# Side-chain swaps in a minibinder against a DUF1990 domain-containing protein

Target, a DUF1990 domain-containing protein or one domain of it: MTSPHLDQWTLSDHNYRRSEVTAFVGSGDVVWQRVAQEVLLWKIKTASGFLVDPPGPVSPGDRVVVTARLGGLTVAEPVQVIDVVQEPGRSGFSYRTMPGHPVDGEEAFFVHRRGEEVHLTVRSLTRAASRQPWRRLFPLLLIAQWIFQRRYLRALR

Starting binder, a 75-residue minibinder: MEITPEEIEKLFEGVEDGDPSANAGLVELMIAQMNGNRDILRRVLEVLERRRANDDDDDEDLEAIIKALKEELRE

Predicted structure:
Amino acid sequence: MTSPHLDQWTLSDHNYRRSEVTAFVGSGDVVWQRVAQEVLLWKIKTASGFLVDPPGPVSPGDRVVVTARLGGLTVAEPVQVIDVVQEPGRSGFSYRTMPGHPVDGEEAFFVHRRGEEVHLTVRSLTRAASRQPWRRLFPLLLIAQWIFQRRYLRALR
Amino acid sequence: MEITPEEIEKLFEGVEDGDPSANAGLVELMIAQMNGNRDILRRVLEVLERRRANDDDDDEDLEAIIKALKEELRE
């Protein structure tokens, strides 16, 4: 579990690659109110070039296809929303991959306040999908994930 | 078709910057990998090692990816 409601991520799961990155987004209530809404509208994905269908505010159990367009190739990433957090200083959600997704795992995006500062944290659990061709591509898919995480951290600024 | 580490590095920078033409290059790397071209992974590893050498901060995710690629290429 990527646990977007918890400040401390203490999960130890030997079957998955674990990643947690945090970046400063901005300061103050105006920034907070904007990004607290935007994160729940898939803004991190849409600002990073993905299509999200259906769009809209996340709800637990939502089945969503996140689509990457890669030079004429369309890569479908079916996911299901697990947890949604909306608290006075924390807003975000997590999703799990569904069959057909290029990797197997879970990802969480949440914004949180540290005093006046607003930060975005991205957590992921990732392992190779069970089916080809995705399983063979896993090393390259990890690199793509790592590159896109850099874009995610800038998406709400 | 041979792609150089320098071309791979520009490709990764383009993807990071949101350049749509760079996304097409990722697809070409994936196709080469599916066709069994292990040299692609070796050249990608070279690019990642250059990034690590030029990085002022430790990047635990980059270290983990480099380790995973080295294990994949060990055979």

The site lay along the target's helical C-terminal region. Its hydrophobic surface included Leu137, Leu140, Ile143, Trp146 and Ile147, with Leu70 and Leu73 on a neighboring strand. Target Arg136 stood at one end, and Arg150, Arg151 and Arg154 at the other. All four binder helices reached this surface.

Every structure and effect on binding described here came from a computational prediction, and none was measured. Each trial was made on, and compared with, the best design up to that point, called the reference.

## 1. Phe12 to Trp

Swapping binder Phe12 to Trp gave a design that ranked far worse. In the first helix, Phe12 had rested against target Ile143 and Ile147. The variant could not be placed on the target with confidence, so its contacts were unknown. The larger indole may have been too bulky for the space. The starting design remained the reference.

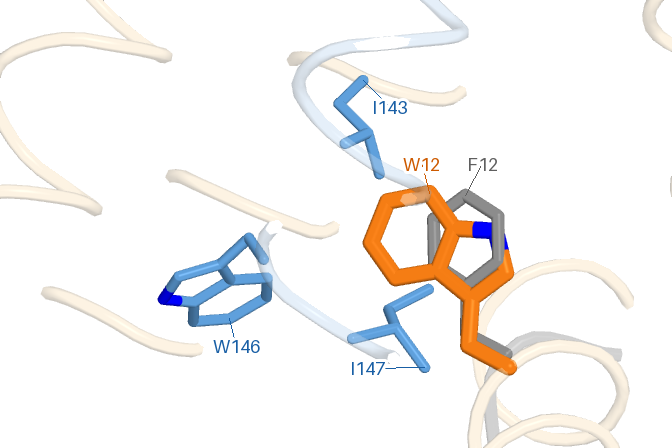
Binder Phe12 to Trp near target Ile143, Trp146 and Ile147, with the old side chain in gray, the new one in orange and target residues in blue. These views use one predicted model apiece and draw its polar contacts as dashes; a bond that most other predictions lack is treated as absent in the text.

## 2. Glu16 to Gln and Asp59 to Gly

With binder Glu16 changed to Gln and Asp59 to Gly, predicted binding was about the same. Gln16 still lay against target Ile147 and Arg150, but lacked the glutamate's salt bridge and backbone hydrogen bond to Arg154. In a binder loop, Gly59 gave up a hydrogen bond to target Trp146 and a salt bridge to Arg150. Binder Asp58 took up contacts with both, which may have compensated. Neither swap was kept.

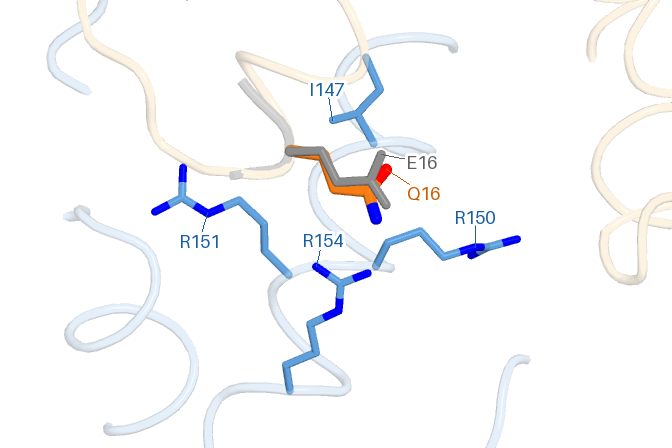
Binder Glu16 to Gln beside target Ile147, Arg150, Arg151 and Arg154.

## 3. Gly18 to Tyr and Met34 to Phe

Binder Gly18 to Tyr, together with Met34 to Phe, underperformed badly in silico. Gly18, in a loop, had only grazed target Arg151. Met34, in the second helix, had met target Pro133 and Leu137 and made a backbone hydrogen bond to Arg136. No reliable binding arrangement emerged for the variant. Tyrosine could have strained the loop, or a rigid ring could have fitted poorly in place of flexible methionine. Both swaps were discarded.

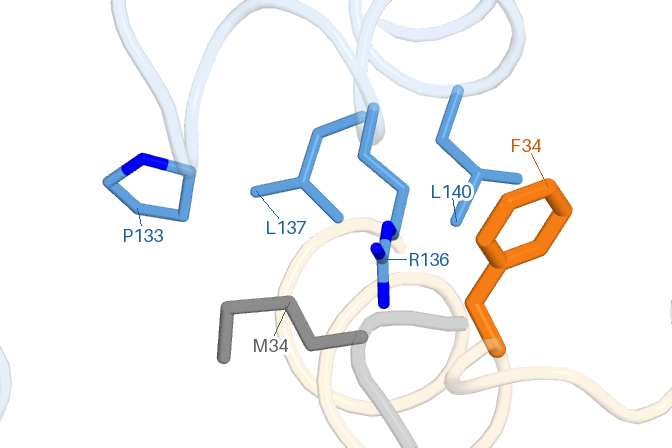
Binder Met34 to Phe, with the variant overlaid on the earlier design's pose, near target Pro133, Arg136, Leu137 and Leu140.

## 4. Glu16 to Asp and Leu69 to Ala

Changing binder Glu16 to Asp and Leu69 to Ala left the ranking essentially unchanged. The shorter Asp16 only brushed target Arg150 and Arg154, losing the salt bridge to the latter. In the fourth helix, Ala69 settled against target Pro139, which leucine had scarcely reached. Elsewhere, binder Asn23 gained a hydrogen bond to target Arg151, while binder Val15 lost contact with target Phe148. Gains and losses appeared to balance, and the reference stood.

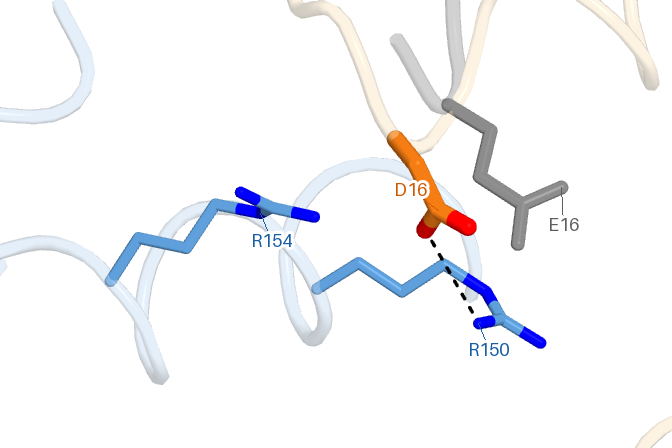
Binder Glu16 to Asp near target Arg150 and Arg154, with the old binder overlaid on the new pose.

## 5. Glu16 to Asp and Asn23 to Phe

The combination of binder Glu16 to Asp and Asn23 to Phe ranked far better. In the second helix, Asn23 had touched only target Leu70. Phe23 kept that contact and extended to target Ala144, Ile147 and Phe148, bridging strand and helix. Asp16 retained just a faint contact with target Arg150, and binder Gly18 gained a backbone hydrogen bond to target Arg151.

An aromatic ring suited this hydrophobic patch better than a polar amide, offering a plausible explanation. Asp16 had also been part of the neutral pair in trial 4, but the two swaps were not separated here. Both were carried into the new reference.

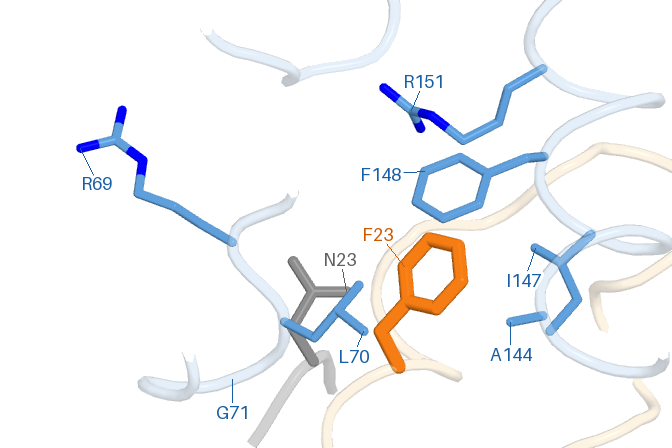
Binder Asn23 to Phe among target Leu70, Ala144, Ile147, Phe148 and Arg151.

## 6. Val15 to Phe and Asp59 to Pro

Binder Val15 to Phe with Asp59 to Pro was computed to be strongly unfavorable. Val15, in the first helix, had lain against target Trp146 and Ile147, whereas Phe15 met Ile143 and Ile147. Pro59 lost the salt bridge to target Arg150, and binder Phe23 parted from target Ala144. Since removing Asp59 had been tolerated in trial 2, the ring's bulk or proline's backbone constraint seemed likelier causes than lost charge alone. The pair was dropped.

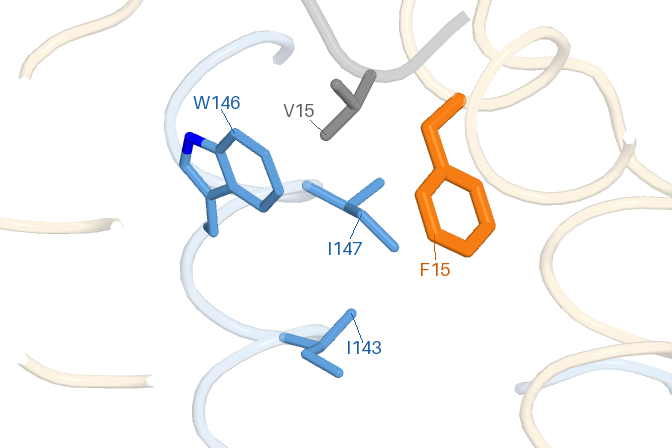
Binder Val15 to Phe next to target Ile143, Trp146 and Ile147.

## 7. Leu26 to Val and Met34 to Lys

After binder Leu26 was swapped to Val and Met34 to Lys, predicted binding was much weaker. Val26 kept leucine's partners, target Leu140, Ile143 and Ala144, although a shorter, β-branched side chain may have fitted the second helix and the interface less well. Lys34 abandoned target Pro133 and Leu137, and its positive charge was probably ill suited to a nonpolar spot beside target Arg136. The effects could not be separated, and neither swap was retained.

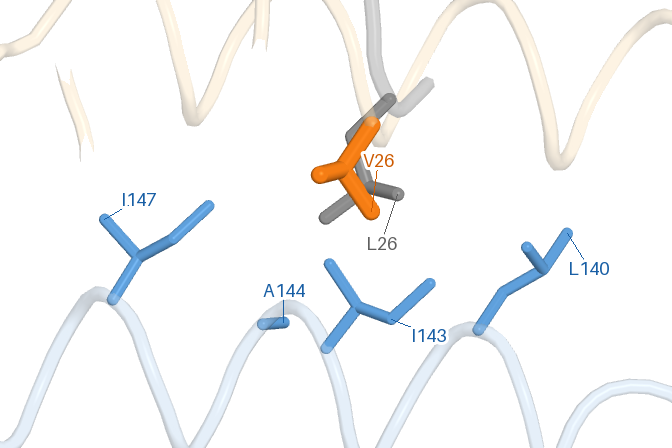
Binder Leu26 to Val facing target Leu140, Ile143, Ala144 and Ile147.

## 8. Phe23 to Met and Glu72 to Ser

A design carrying binder Phe23 to Met and Glu72 to Ser ranked worse. Met23 reached the same target residues as the ring had: Leu70, Ala144, Ile147 and Phe148. Near the end of the fourth helix, Ser72 hardly touched target Pro139, against which glutamate had packed. Binder Pro20 also lost contact with target Arg151. Either smaller side chain could have loosened the fit, and the reference was unchanged.

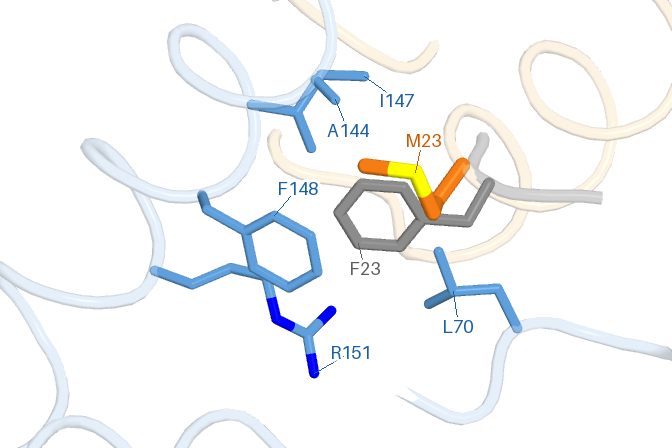
Binder Phe23 to Met among target Leu70, Ala144, Ile147, Phe148 and Arg151.

## 9. Phe23 to Met

On its own, binder Phe23 to Met also underperformed in silico, so Ser72 was not needed to produce a decline. Methionine again kept the ring's partners, but binder Gly18 and Pro20 lost their contacts with target Arg151, and binder Leu62 left target Trp146. A flat, rigid ring probably filled the patch more fully and steadied the neighboring loop better than a flexible chain. Phe23 stayed.

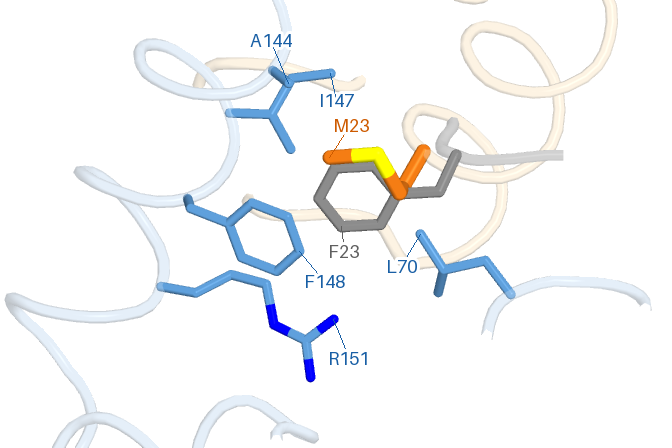
The single swap of binder Phe23 to Met, with target Leu70, Ala144, Ile147, Phe148 and Arg151.

## 10. Asp17 to Gly and Asp61 to Val

Binder Asp17 to Gly plus Asp61 to Val was expected to hurt binding. Asp17 had been at the fringe of target Arg150 and Arg154, and Gly17 gained a backbone hydrogen bond to Arg154. In the fourth helix, Asp61 had formed salt bridges with target Arg17 and Arg150 and a hydrogen bond with Ser19. Val61 kept only the packing against target Trp146. A side chain unable to hydrogen bond may have suited these polar surroundings poorly, though glycine could also have destabilized the first helix. Neither swap was adopted.

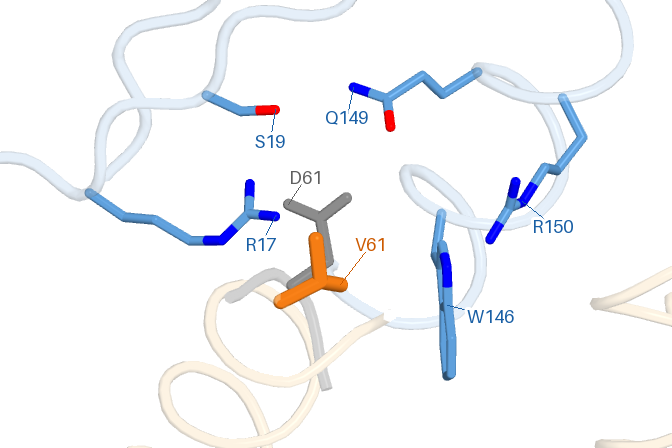
Binder Asp61 to Val near target Arg17, Ser19, Trp146, Gln149 and Arg150.

## 11. Met34 to Phe and Leu41 to Glu

Pairing binder Met34 to Phe with Leu41 to Glu gave a far worse ranking. Met34 had covered target Pro133 and Leu137, and Leu41, in the third helix, had met target Leu140. The variant's position on the target was too uncertain to assign contacts. Burying a carboxylate against leucine would be costly. Phe34 was also suspect after trial 3, but it had a companion swap both times. The reference was retained.

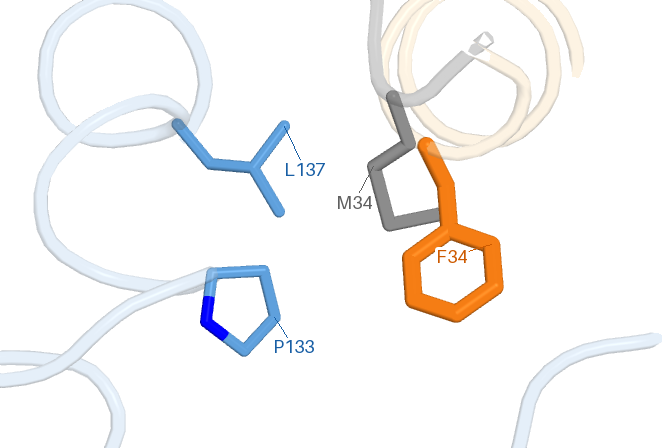
Binder Met34 to Phe beside target Pro133 and Leu137.

## 12. Leu26 to Tyr and Leu29 to Ala

Swapping binder Leu26 to Tyr and Leu29 to Ala was computed to be highly unfavorable. Tyr26 kept target Leu140 and Ala144, exchanged Ile143 for Leu70, and hydrogen bonded to the Leu140 backbone. Ala29 sat against target Leu140, which leucine had only skimmed. However, binder Val15 lost target Trp146, and binder Gly18 and Pro20 lost target Arg151. The larger ring may have displaced the binder, although Ala29 could have contributed. Both swaps were set aside.

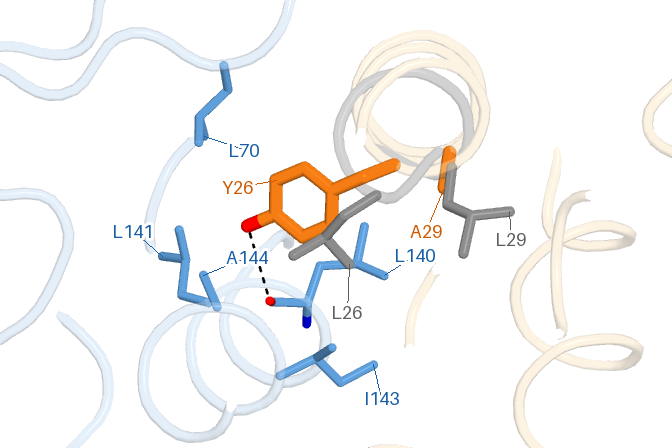
Binder Leu26 to Tyr and Leu29 to Ala near target Leu70, Leu140, Leu141, Ile143 and Ala144.

## 13. Arg51 to Lys

Binder Arg51 to Lys weakened predicted binding. Both side chains reached from the third helix to target Trp146, but lysine brought its positive charge close to target Arg150. Binder Val15, Pro20 and Phe23 also lost contact with target Trp146, Arg151 and Ala144, respectively. Repulsion may have contributed, as may the loss of arginine's flat guanidinium group, which can pack well against aromatic rings. Arg51 was kept.

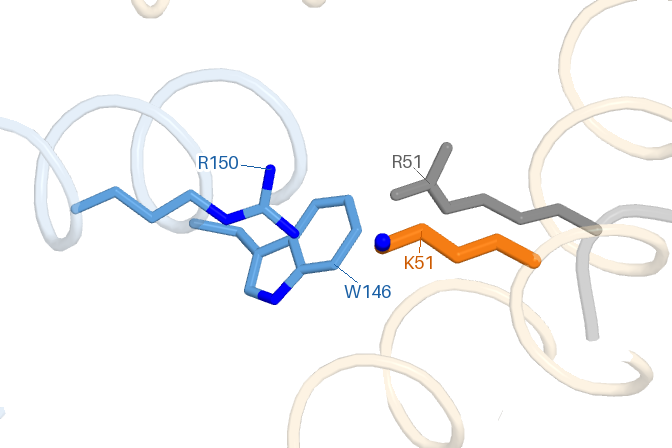
Binder Arg51 to Lys beside target Trp146 and Arg150.

## 14. Asp61 to Asn

With binder Asp61 swapped to Asn, the design outperformed the reference in silico. Aspartate's salt bridges to target Arg17 and Arg150 and its hydrogen bond to Ser19 gave way to hydrogen bonds with Arg17 and Gln149. Packing against target Trp146 persisted, and binder Asp16 gained both packing and a hydrogen bond there. Taken with the valine in trial 10, this suggested that position 61 benefited more from hydrogen bonding than from charge, since an amide can both donate and accept. This design became the reference.

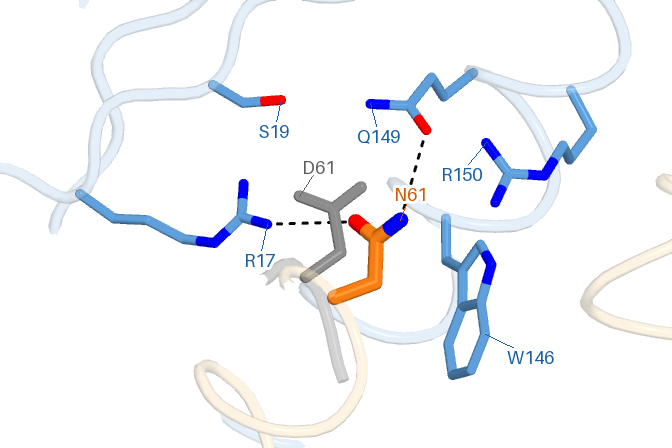
Binder Asp61 to Asn among target Arg17, Ser19, Trp146, Gln149 and Arg150.

## 15. Asp17 to Gln and Val27 to Gly

Binder Asp17 to Gln, combined with Val27 to Gly, ranked worse. Gln17 lost the backbone hydrogen bond that Asp17 had made to target Arg154 in the reference. Gly27 largely withdrew from target Leu70 and Leu73, although binder Met30 came into contact with both. Glycine removed a hydrophobic side chain and may have weakened the second helix, but its share of the decline was not isolated. The pair was not carried forward.

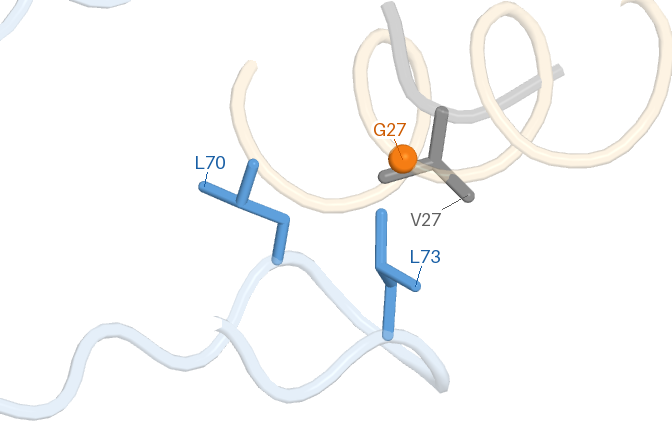
Binder Val27 to Gly opposite target Leu70 and Leu73.

## 16. Leu26 to Phe

The single swap of binder Leu26 to Phe made predicted binding far weaker. The ring retained target Leu140, Ile143 and Ala144 and added Ile147. Yet binder Asp16 lost its contacts with target Trp146, and binder Asp17 lost its backbone hydrogen bond to target Arg154. Together with the valine and tyrosine variants, this pointed to a space that matched leucine's shape, where extra contact did not mean a better fit. Leu26 was retained.

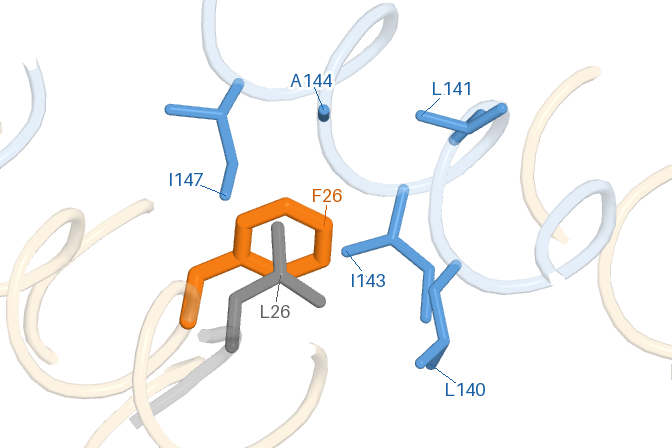
Binder Leu26 to Phe facing target Leu140, Leu141, Ile143, Ala144 and Ile147.

## The final design and what the target favored

The best design came from trial 14 and carried Glu16 to Asp, Asn23 to Phe and Asp61 to Asn. It ranked far better than the start, and its interface was predicted with confidence.

Final binder: MEITPEEIEKLFEGVDDGDPSAFAGLVELMIAQMNGNRDILRRVLEVLERRRANDDDDDENLEAIIKALKEELRE

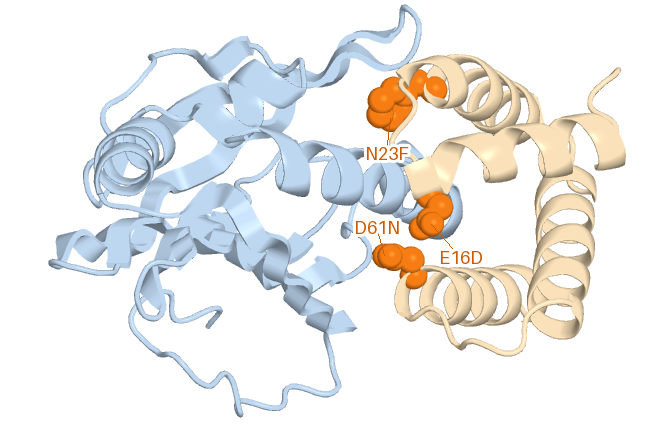
The whole final complex, with the target in pale blue, the binder in pale orange and the side chains that differ from the start as orange spheres.

The predictions favored a closely fitted hydrophobic center built on the binder's second helix. Position 23 did best with an aromatic ring spanning target Leu70, Ala144, Ile147 and Phe148, while position 26 preferred leucine against target Leu140, Ile143 and Ala144. Binder Val27, Met30, Met34 and Leu41 extended this nonpolar surface, and binder Phe12, Val15 and Ile65 packed around target Trp146.

At the polar edge, the predictions favored a small neutral amide at binder position 61, bonding to target Arg17 and Gln149, and arginine over lysine at position 51. Backbone hydrogen bonds linked binder residues 16 to 18 with target Arg150, Arg151 and Arg154. Individual salt bridges appeared negotiable, despite the many target arginines.

The clearest swaps to avoid were larger aromatics at binder positions 12 and 26. On the less certain evidence of paired swaps, the predictions also disfavored phenylalanine at 15 or 34, charge at 34 or 41, and glycine at 27.